The target is a DUF721 domain-containing protein from Candidatus Curtissbacteria.

Target sequence, possibly a single domain of the protein: MFTRIGSILKTTPGGRRNSGSFLALQVRQAAKGILDKILNDYPEDFAKKVKVKTFKGGVLTVVAPQLMSAELHMRSSGLKKDINKVLGNKLVNGIRFKSS

Starting antibody Fv, numbered sequentially along each chain: VH: EVQLQESGPGLVQPSQSLSITCTVSGFSLTSYAIHWVRQSPGKGLEWLGVILSKGLKIYNAAFISRLSISKDNSKSQVFFKMNSLQTNDTAIYFCVRSDKKSFRLDYWGQGTLVTVSA VL: DVLMTQTPLSLPVSLGDQASISCRSSQTLLNSDGSSSLEWYLQKPGQSPKLLIYKASNRASGVPDRFSGSGSGTDFTLKISRVEAADLGVYYCFQSFDNSLTFGGGTKLEIK

The predicted pose of the binder on its target:
């Protein structure tokens, strides 16, 4: 039986440290890809300051300039939906924005 | 030649709304952002907000409840609306350009004086 | 908000003197690439502000080399090596780092 790598990671709650680190990296990379599409309207100097910091307990933490905070909060449900679509599973349950 | 020109009402009564049109030439609103900045004797230069090339808007938190910026790319016009004016909103209002790299304010309009007087 | 403090508020000079204007930010403006998000503008009497210096030290197009900017992080200086009548007006620093966009209070360069 062939299982997709994402399905294996999803079915290993609390998983081995290596599985958890790999999942977090995949989620953060997918999140970065989705964020970059939104950030392309911002000046390059501001877009560079947006960092995907962590994915922990289903919550994605993003650091961004305070000036961008309202727009990013308004988009958070759409971002979550698009990130999960790219991942093929509902892995992201929330997004938290922190000032850089 | 890059130019920005503000057109506003001049005189506004307290509690009314302010509308200013910025008409640009020499560049496309699809490639540049337009900021609004005002200048008053009591507060000097204040950044109010920006509309980015693809239409995303960012407002100064102090003004977000009463400020709206919009544009029409085909008419090369940017629209500024601010509600609930008071006498301390008396200022010269500028529209100002920046590129996609940074928020350096490279070209400024001549400004339009708005006086809020009872 | 990032507070931008300029000193002096007024700077009287004789033509041909060197002038030096200070701008201090309440938090660092230093980017990861080593640049600082700090601009200088000059507003001549009766005119709109005009960009002089961007990212602390780069002269905008058409700005004479007697204008120089220096500093990094929180402390910045604008120098004018030989003041001319065309340089008179109010100088503003401006930060566009990662908070609200804010101007300094201005420094008026005037003939004594």
């Amino acid at each position: 039986m062939f299982t997709r790598i994402g399905s294996i990671l999803k079915t290993t709650p609390g998983g081995r440290r290596n599985s958890g680190s790999f999942l977090a990296l995949q989620v953060r990379q997918a999140a970065k890809g989705i964020l970059d599409k939104i950030l392309n309207d911002y000046p390059e100097d501001f877009a560079k300051k947006v960092k995907v910091k962590t994915f922990k307990g289903g919550v994605l933490t993003v650091v961004a300039p305070q000036l961008m905070s309202a727009e990013l909060h308004m988009r958070s449900s759409g971002l979550k939906k698009d990130i999960n679509k790219v991942l093929g599973n509902k892995l992201v349950n929330g997004i938290r924005f922190k000032s850089s | 030649e890059v130019q920005l020109q503000e057109s506003g009402p001049g005189l506004v009564q307290p509690s009314q709304s302010l509308s200013i049109t910025c008409t640009v030439s020499g560049f496309s609103l699809t490639s540049y952002a337009i900021h609004w900045v005002r200048q008053s004797p009591g507060k000097g230069l204040e950044w109010l907000g920006v509309i980015l090339s693809k239409g995303l808007k960012i407002y100064n938190a102090a003004f977000i409840s009463r400020l709206s910026i919009s544009k029409d790319n085909s008419k090369s016009q940017v629209f500024f609306k601010m509600n609930s004016l008071q006498t301390n909103d008396t200022a010269i209002y500028f529209c100002v350009r920046s590129d996609k790299k940074s928020f350096r304010l490279d070209y400024w309009g001549q400004g339009t004086l708005v006086t809020v007087s009872a | 908000d990032v507070l931008m403090t300029q000193t002096p508020l007024s700077l009287p000079v004789s033509l041909g003197d060197q002038a030096s204007i200070s701008c201090r930010s309440s938090q660092t403006l230093l980017n990861s690439d080593g640049s600082s998000s700090l601009e200088w503008y000059l507003q001549k009497p009766g005119q709109s502000p005009k960009l002089l210096i961007y990212k602390a030290s780069n002269r905008a197009s058409g700005v004479p080399d007697r204008f120089s900017g220096s500093g990094s992080g929180t402390d910045f200086t604008l120098k004018i090596s030989r003041v001319e009548a065309a340089d008179l007006g109010v100088y503003y620093c401006f930060q566009s780092f990662d908070n609200s966009l804010t101007f300094g209070g201005g420094t008026k360069l005037e003939i004594k």

Nothing here has been measured: the structures are predictions, and every verdict on binding is computed from them.

The first mutant is VH Lys57His, in CDR-H2, where the lysine has no steady contact with the target. By the score it is level with the starting design, which remains the incumbent. The histidine only grazes target Glu71, so this side chain probably contributes little directly.

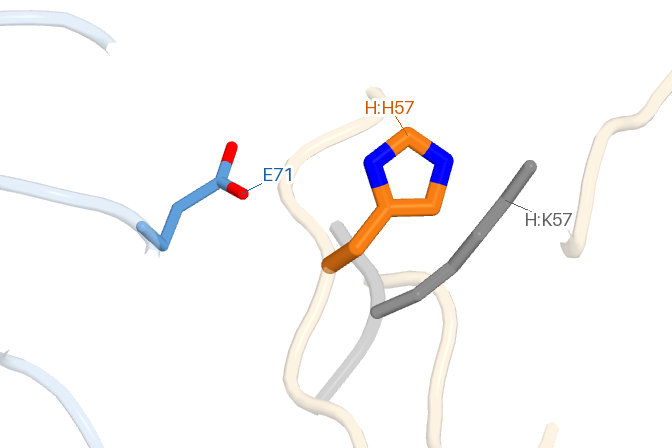
VH Lys57His beside target Glu71, with the old side chain in gray, the new one in orange and the target in blue. These views use one predicted model apiece and draw its polar contacts as dashes; the description keeps to bonds found in a majority of the models.

VH Phe103Trp enlarges a CDR-H3 ring that rests against target Pro43 and Phe46. The mutant is inferior by the score. Tryptophan reaches the same two residues, while backbone hydrogen bonds from VH Lys100 and Lys101 to target Glu44 and Asp45 disappear. The site may fit a plain phenyl ring better than a larger, partly polar one.

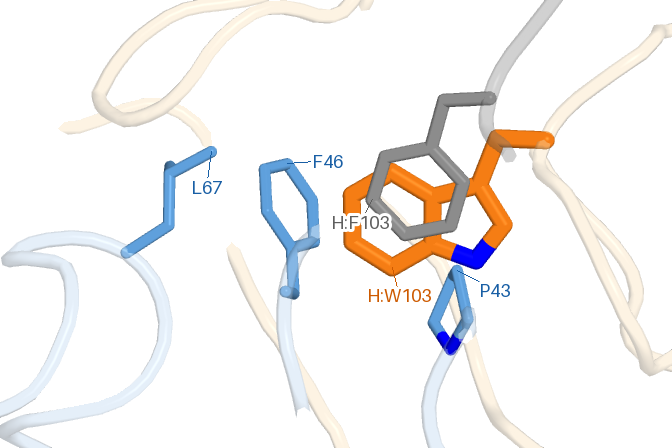
VH Phe103Trp with target Pro43, Phe46 and Leu67.

Next comes VH Leu56Phe. This CDR-H2 leucine lies against target Tyr42 and Glu71, and its backbone hydrogen-bonds to Asp41. The score does not separate the mutant from the incumbent. Phenylalanine spreads farther, adding target Ile38, Asp41 and Arg75 to the packing, but the backbone bond is lost, as is a salt bridge from VL Asp33 to target Lys48. The gains and losses may cancel.

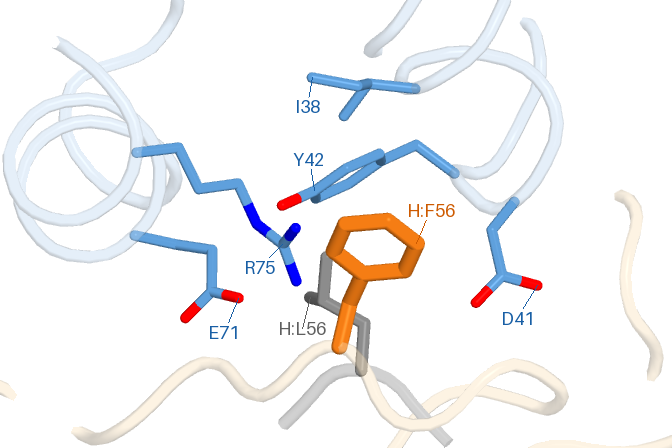
VH Leu56Phe among target Ile38, Asp41, Tyr42, Glu71 and Arg75.

VH Lys54Asn shortens a CDR-H2 residue that hydrogen-bonds to target Asn40, lies along Asp41 and bonds to that aspartate through its backbone. The result is inferior by the score. Asparagine keeps only the packing on Asp41, and VH Ser53 and Leu56 also lose their backbone bonds to it. The whole loop seems to hold the aspartate more loosely.

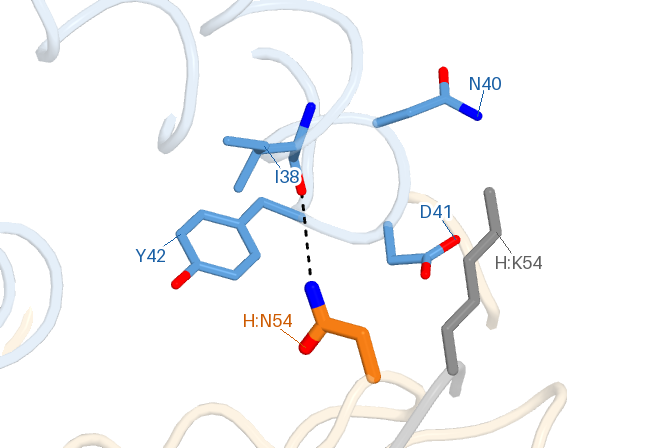
VH Lys54Asn with target Ile38, Asn40, Asp41 and Tyr42.

In VH Gly55Leu, a side chain is added where the glycine's backbone hydrogen-bonds to target Asp41. By the score this mutant is far inferior, and no reliable pose is predicted. Glycine can adopt backbone angles that strain other residues, and the CDR-H2 turn probably needs that freedom, or simply the space, to close around Asp41.

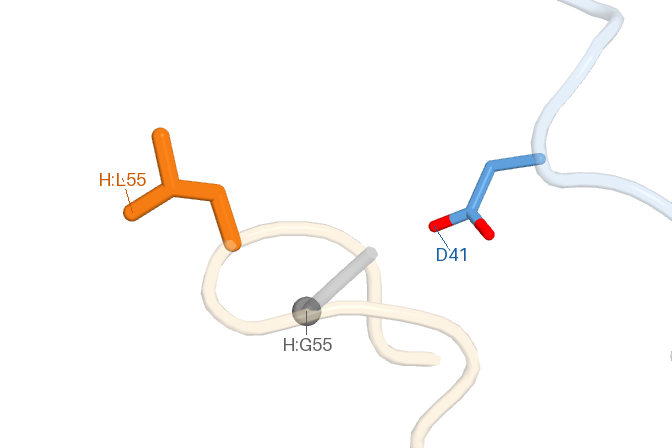
VH Gly55Leu laid onto the earlier design's pose, near target Asp41.

VH Lys54Leu returns to the lysine that contacts target Asn40 and Asp41. The score rates it inferior to the incumbent. Leucine preserves both the packing and the backbone bond at Asp41, but it cannot hydrogen-bond to Asn40, and the CDR-H3 backbone bonds to target Glu44 and Asp45 go too. A short, purely nonpolar side chain may be a poor match for this polar spot, though the contacts do not settle the cause.

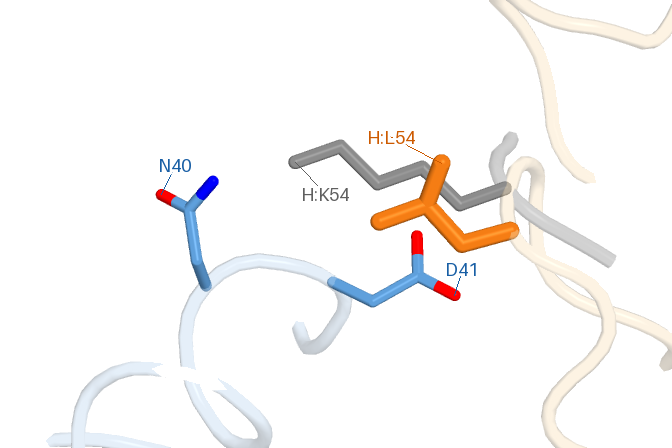
VH Lys54Leu beside target Asn40 and Asp41.

VH Lys100Glu reverses a charge in CDR-H3. The lysine hydrogen-bonds to the backbone of target Asn40 and makes a backbone-to-backbone bond with Glu44. The mutant proves far inferior by the score, with no dependable placement on the target. Glutamate cannot donate a hydrogen bond to a backbone carbonyl, and it would bring negative charge to a stretch that already carries Asp41, Glu44 and Asp45, so repulsion is a likely cause.

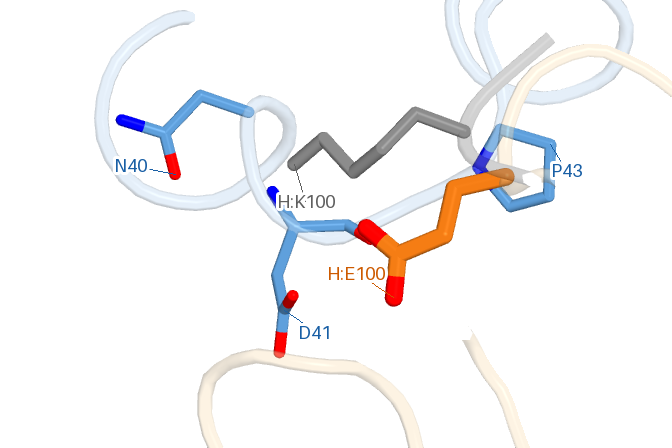
VH Lys100Glu laid onto the earlier design's pose, with target Asn40, Asp41 and Pro43.

The edit VL Asn31Ile removes a CDR-L1 amide that hydrogen-bonds to target Lys49. The score is essentially unchanged, and the incumbent stays. Isoleucine settles against target Asp45 instead, and neighbouring VL Ser32 gains a hydrogen bond to that residue, while some VH backbone bonds drop out. The original bond to Lys49 appears replaceable.

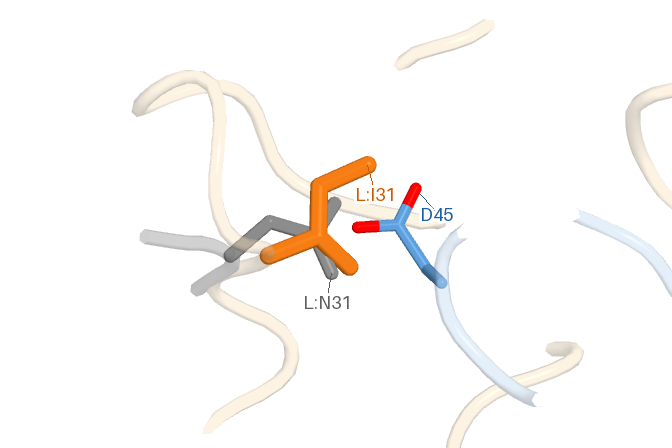
VL Asn31Ile near target Asp45, with the old binder laid onto the new pose.

VH Leu56Met puts an unbranched chain in place of the leucine that touches target Tyr42 and Glu71 and bonds through its backbone to Asp41. This mutant is superior by the score and becomes the incumbent. Methionine covers target Ile38, Asp41, Tyr42, Glu71 and Arg75, just as phenylalanine did, yet keeps the backbone bond to Asp41. Its flexibility probably lets it fill the space without disturbing the loop. The gain comes despite the loss of the CDR-H3 backbone bonds to target Glu44 and Asp45, which suggests that those are dispensable.

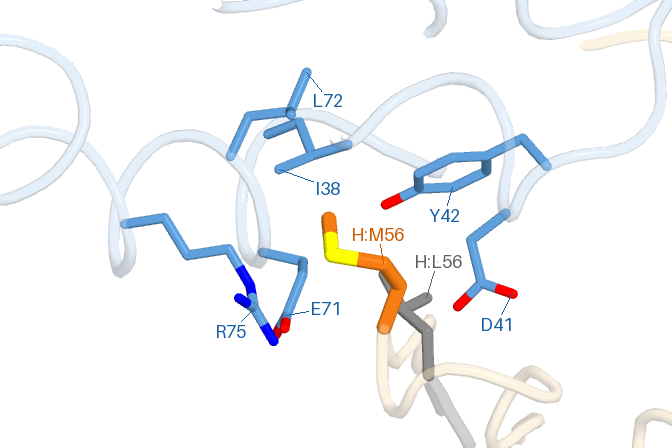
VH Leu56Met among target Ile38, Asp41, Tyr42, Glu71, Leu72 and Arg75.

With VH Met56 carried forward, VH Lys54Tyr places an aromatic ring where the lysine meets target Asn40 and Asp41. Mutant and incumbent are comparable by the score, so the lysine stays. Tyrosine keeps the packing and backbone bond at Asp41 and gives up the bond to Asn40. Neither that bond nor the positive charge is therefore essential, at least alongside Met56. Lysine and tyrosine are both long with a polar tip, which may be what asparagine and leucine failed to supply.

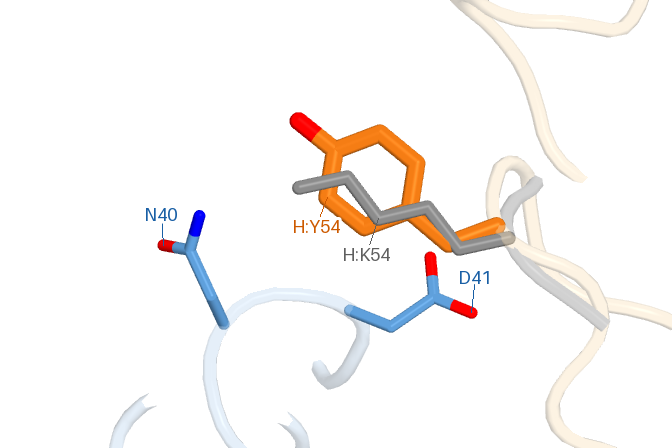
VH Lys54Tyr beside target Asn40 and Asp41.

VH Lys101Arg exchanges one basic residue for another at a CDR-H3 position that only brushes target Pro43 and Glu44. It makes no appreciable difference to the score and is not kept. Arginine brushes the same pair, as might be expected for a conservative edit at the margin of the interface.

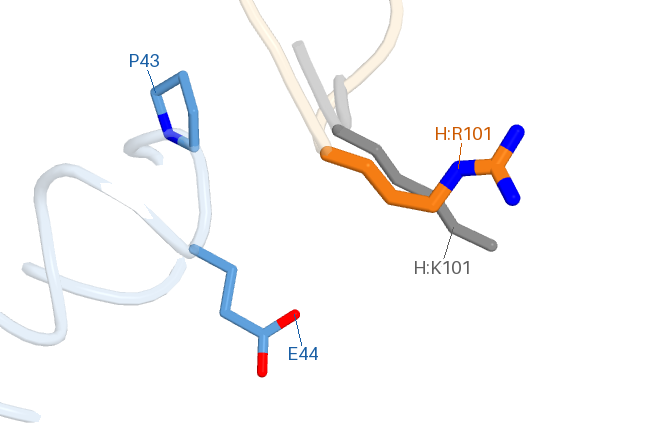
VH Lys101Arg with target Pro43 and Glu44.

VH Leu52Ala trims a CDR-H2 side chain that sits against target Asp41 and Tyr42. By the score, the mutant is inferior. Alanine still touches Asp41 but no longer reaches Tyr42, and VH Lys54 loses its bond to target Asn40. The leucine's bulk probably serves both to cover the tyrosine and to brace the loop.

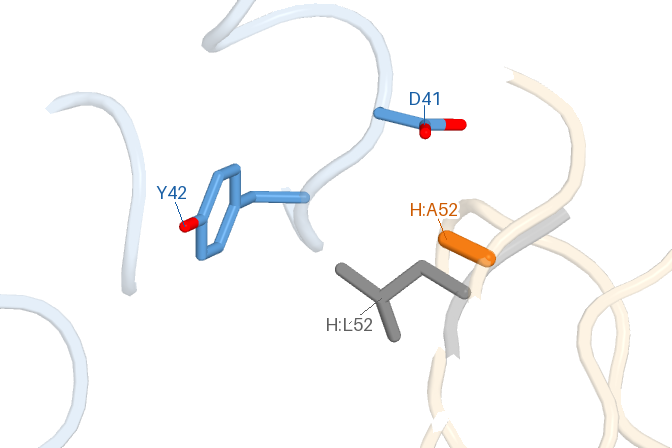
VH Leu52Ala with target Asp41 and Tyr42.

VH Ile58Tyr alters the CDR-H2 residue that contacts both target Tyr42 and Leu67. The score places it far inferior to the incumbent, and the prediction finds no trustworthy pose. A long, rigid ring with a hydroxyl is probably too much for the nonpolar space between these two target residues.

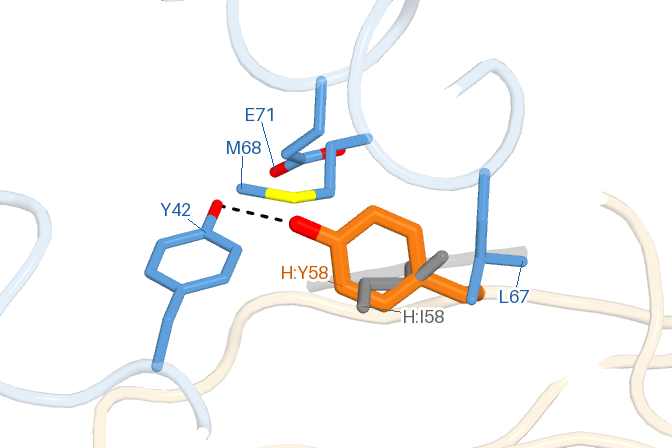
VH Ile58Tyr with target Tyr42, Leu67, Met68 and Glu71.

VH Ile58Leu moves the branch point of that same side chain, lodged against target Tyr42 and Leu67. The mutant is superior by the score and takes over as incumbent. Leucine retains both contacts and adds target Met68. Since its size and hydrophobicity are much like isoleucine's, the benefit likely comes from shape, with the branch farther from the backbone fitting the patch more fully.

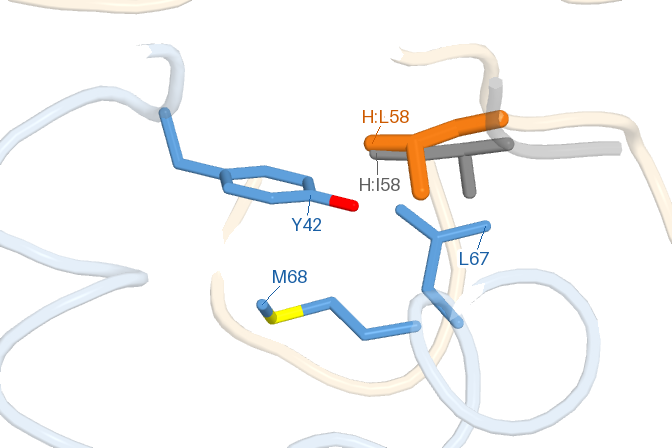
VH Ile58Leu against target Tyr42, Leu67 and Met68.

On the incumbent with VH Met56 and Leu58, VH Lys57Glu changes the residue between them, which lightly touches target Glu71. The outcome is far inferior by the score. Glutamate also just grazes Glu71, but VH Met56 loses target Ile38 and VH Leu58 loses Met68. Regained CDR-H3 backbone bonds and a salt bridge from VL Asp33 to target Lys48 do not compensate. Histidine was tolerated here earlier, so the trouble is probably the negative charge near Glu71 more than the missing lysine.

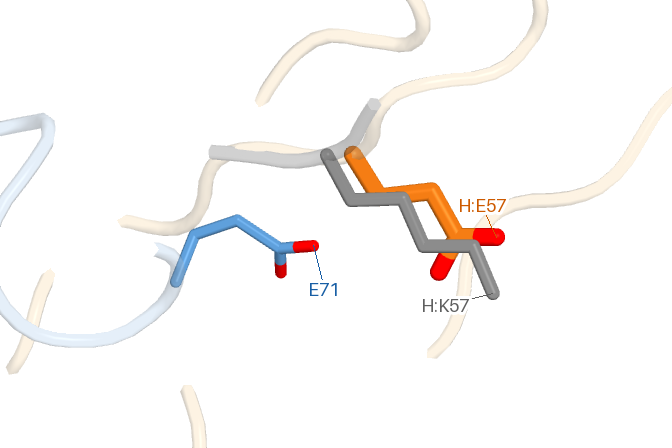
VH Lys57Glu beside target Glu71.

VH Phe103Tyr adds a hydroxyl to the ring lying on target Pro43 and Phe46. This mutant is far inferior by the score. Tyrosine touches the same residues, so the contacts do not explain the drop. One possibility, consistent with the tryptophan result, is that this snug nonpolar site accepts neither extra bulk nor a polar group.

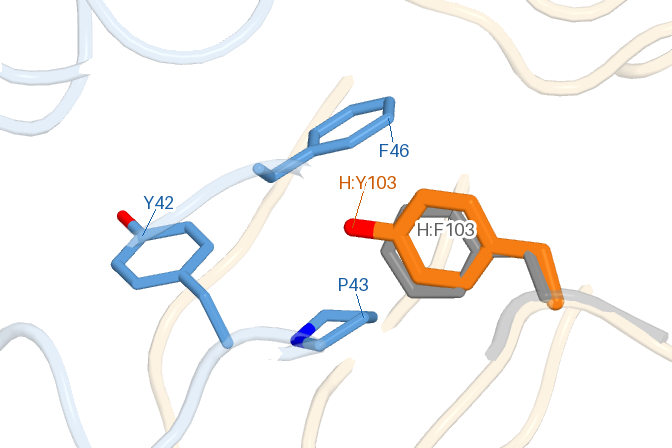
VH Phe103Tyr with target Tyr42, Pro43 and Phe46.

VL Asn99Asp turns an amide into a carboxylate in CDR-L3. In the incumbent, the asparagine lies against target Gln66 and hydrogen-bonds to its backbone. By the score the mutant is far superior, and it becomes the incumbent. Aspartate hydrogen-bonds to the backbone of target Leu67 and Met68 and nestles against Phe46, Pro65 and Leu67. A target helix begins at Gln66, and the free backbone NH groups in a helix's first turn are good partners for a carboxylate, so the aspartate probably caps it. Nearby, VL Ser100 gains contact with target Leu67 and VL Ser32 bonds to Lys48, while VL Asp98 leaves Lys49 and Pro65.

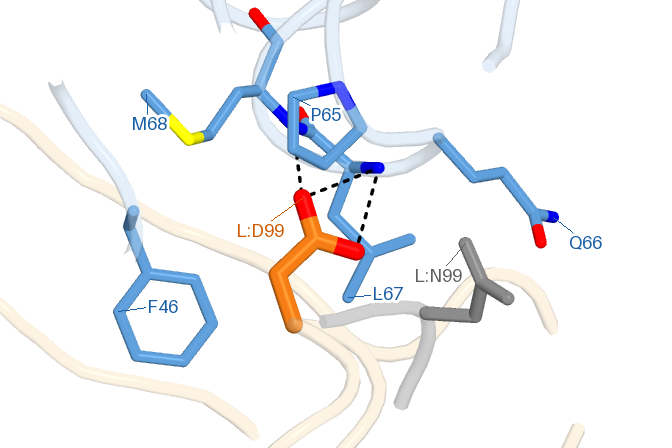
VL Asn99Asp with target Phe46, Pro65, Gln66, Leu67 and Met68, the old binder laid onto the new pose.

The best design overall combines VH Leu56Met/Ile58Leu with VL Asn99Asp. It is far superior to the start by the score, and its interface is predicted with confidence.

Final sequence: VH: EVQLQESGPGLVQPSQSLSITCTVSGFSLTSYAIHWVRQSPGKGLEWLGVILSKGMKLYNAAFISRLSISKDNSKSQVFFKMNSLQTNDTAIYFCVRSDKKSFRLDYWGQGTLVTVSA VL: DVLMTQTPLSLPVSLGDQASISCRSSQTLLNSDGSSSLEWYLQKPGQSPKLLIYKASNRASGVPDRFSGSGSGTDFTLKISRVEAADLGVYYCFQSFDDSLTFGGGTKLEIK

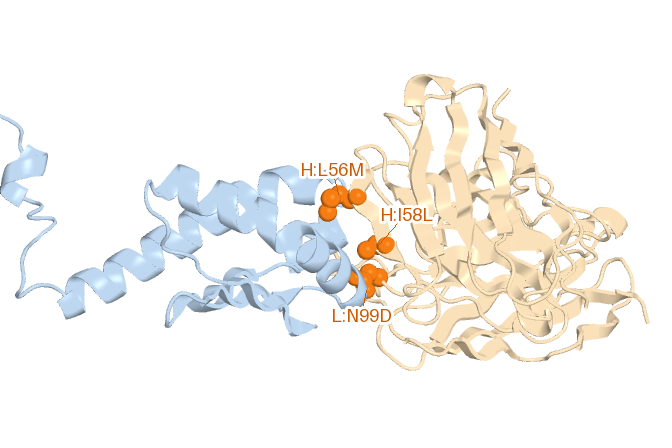
The final complex, with the target in pale blue, the binder in pale orange and the side chains that differ from the start as orange spheres.

The predictions favor a binder that grips target Asp41, covers the nonpolar surface around Tyr42, Phe46, Leu67 and Met68, and offers a carboxylate to the start of the helix at Gln66. The grip comes from VH residues 53 to 56, largely through backbone hydrogen bonds, with glycine at 55 and lysine or tyrosine at 54. The covering depends on side-chain shape: leucine at VH 52 and 58, flexible methionine at VH 56, and unmodified phenylalanine at VH 103 against target Pro43 and Phe46. Aspartate at VL 99 supplies the carboxylate. VL 31 and VH 101 each tolerate the one replacement tried.

The predictions disfavor negative charge at VH 57 and 100, near acidic target residues, and added bulk at VH 55, 58 and 103. They also disfavor trimming VH 52 to alanine or placing asparagine or leucine at VH 54.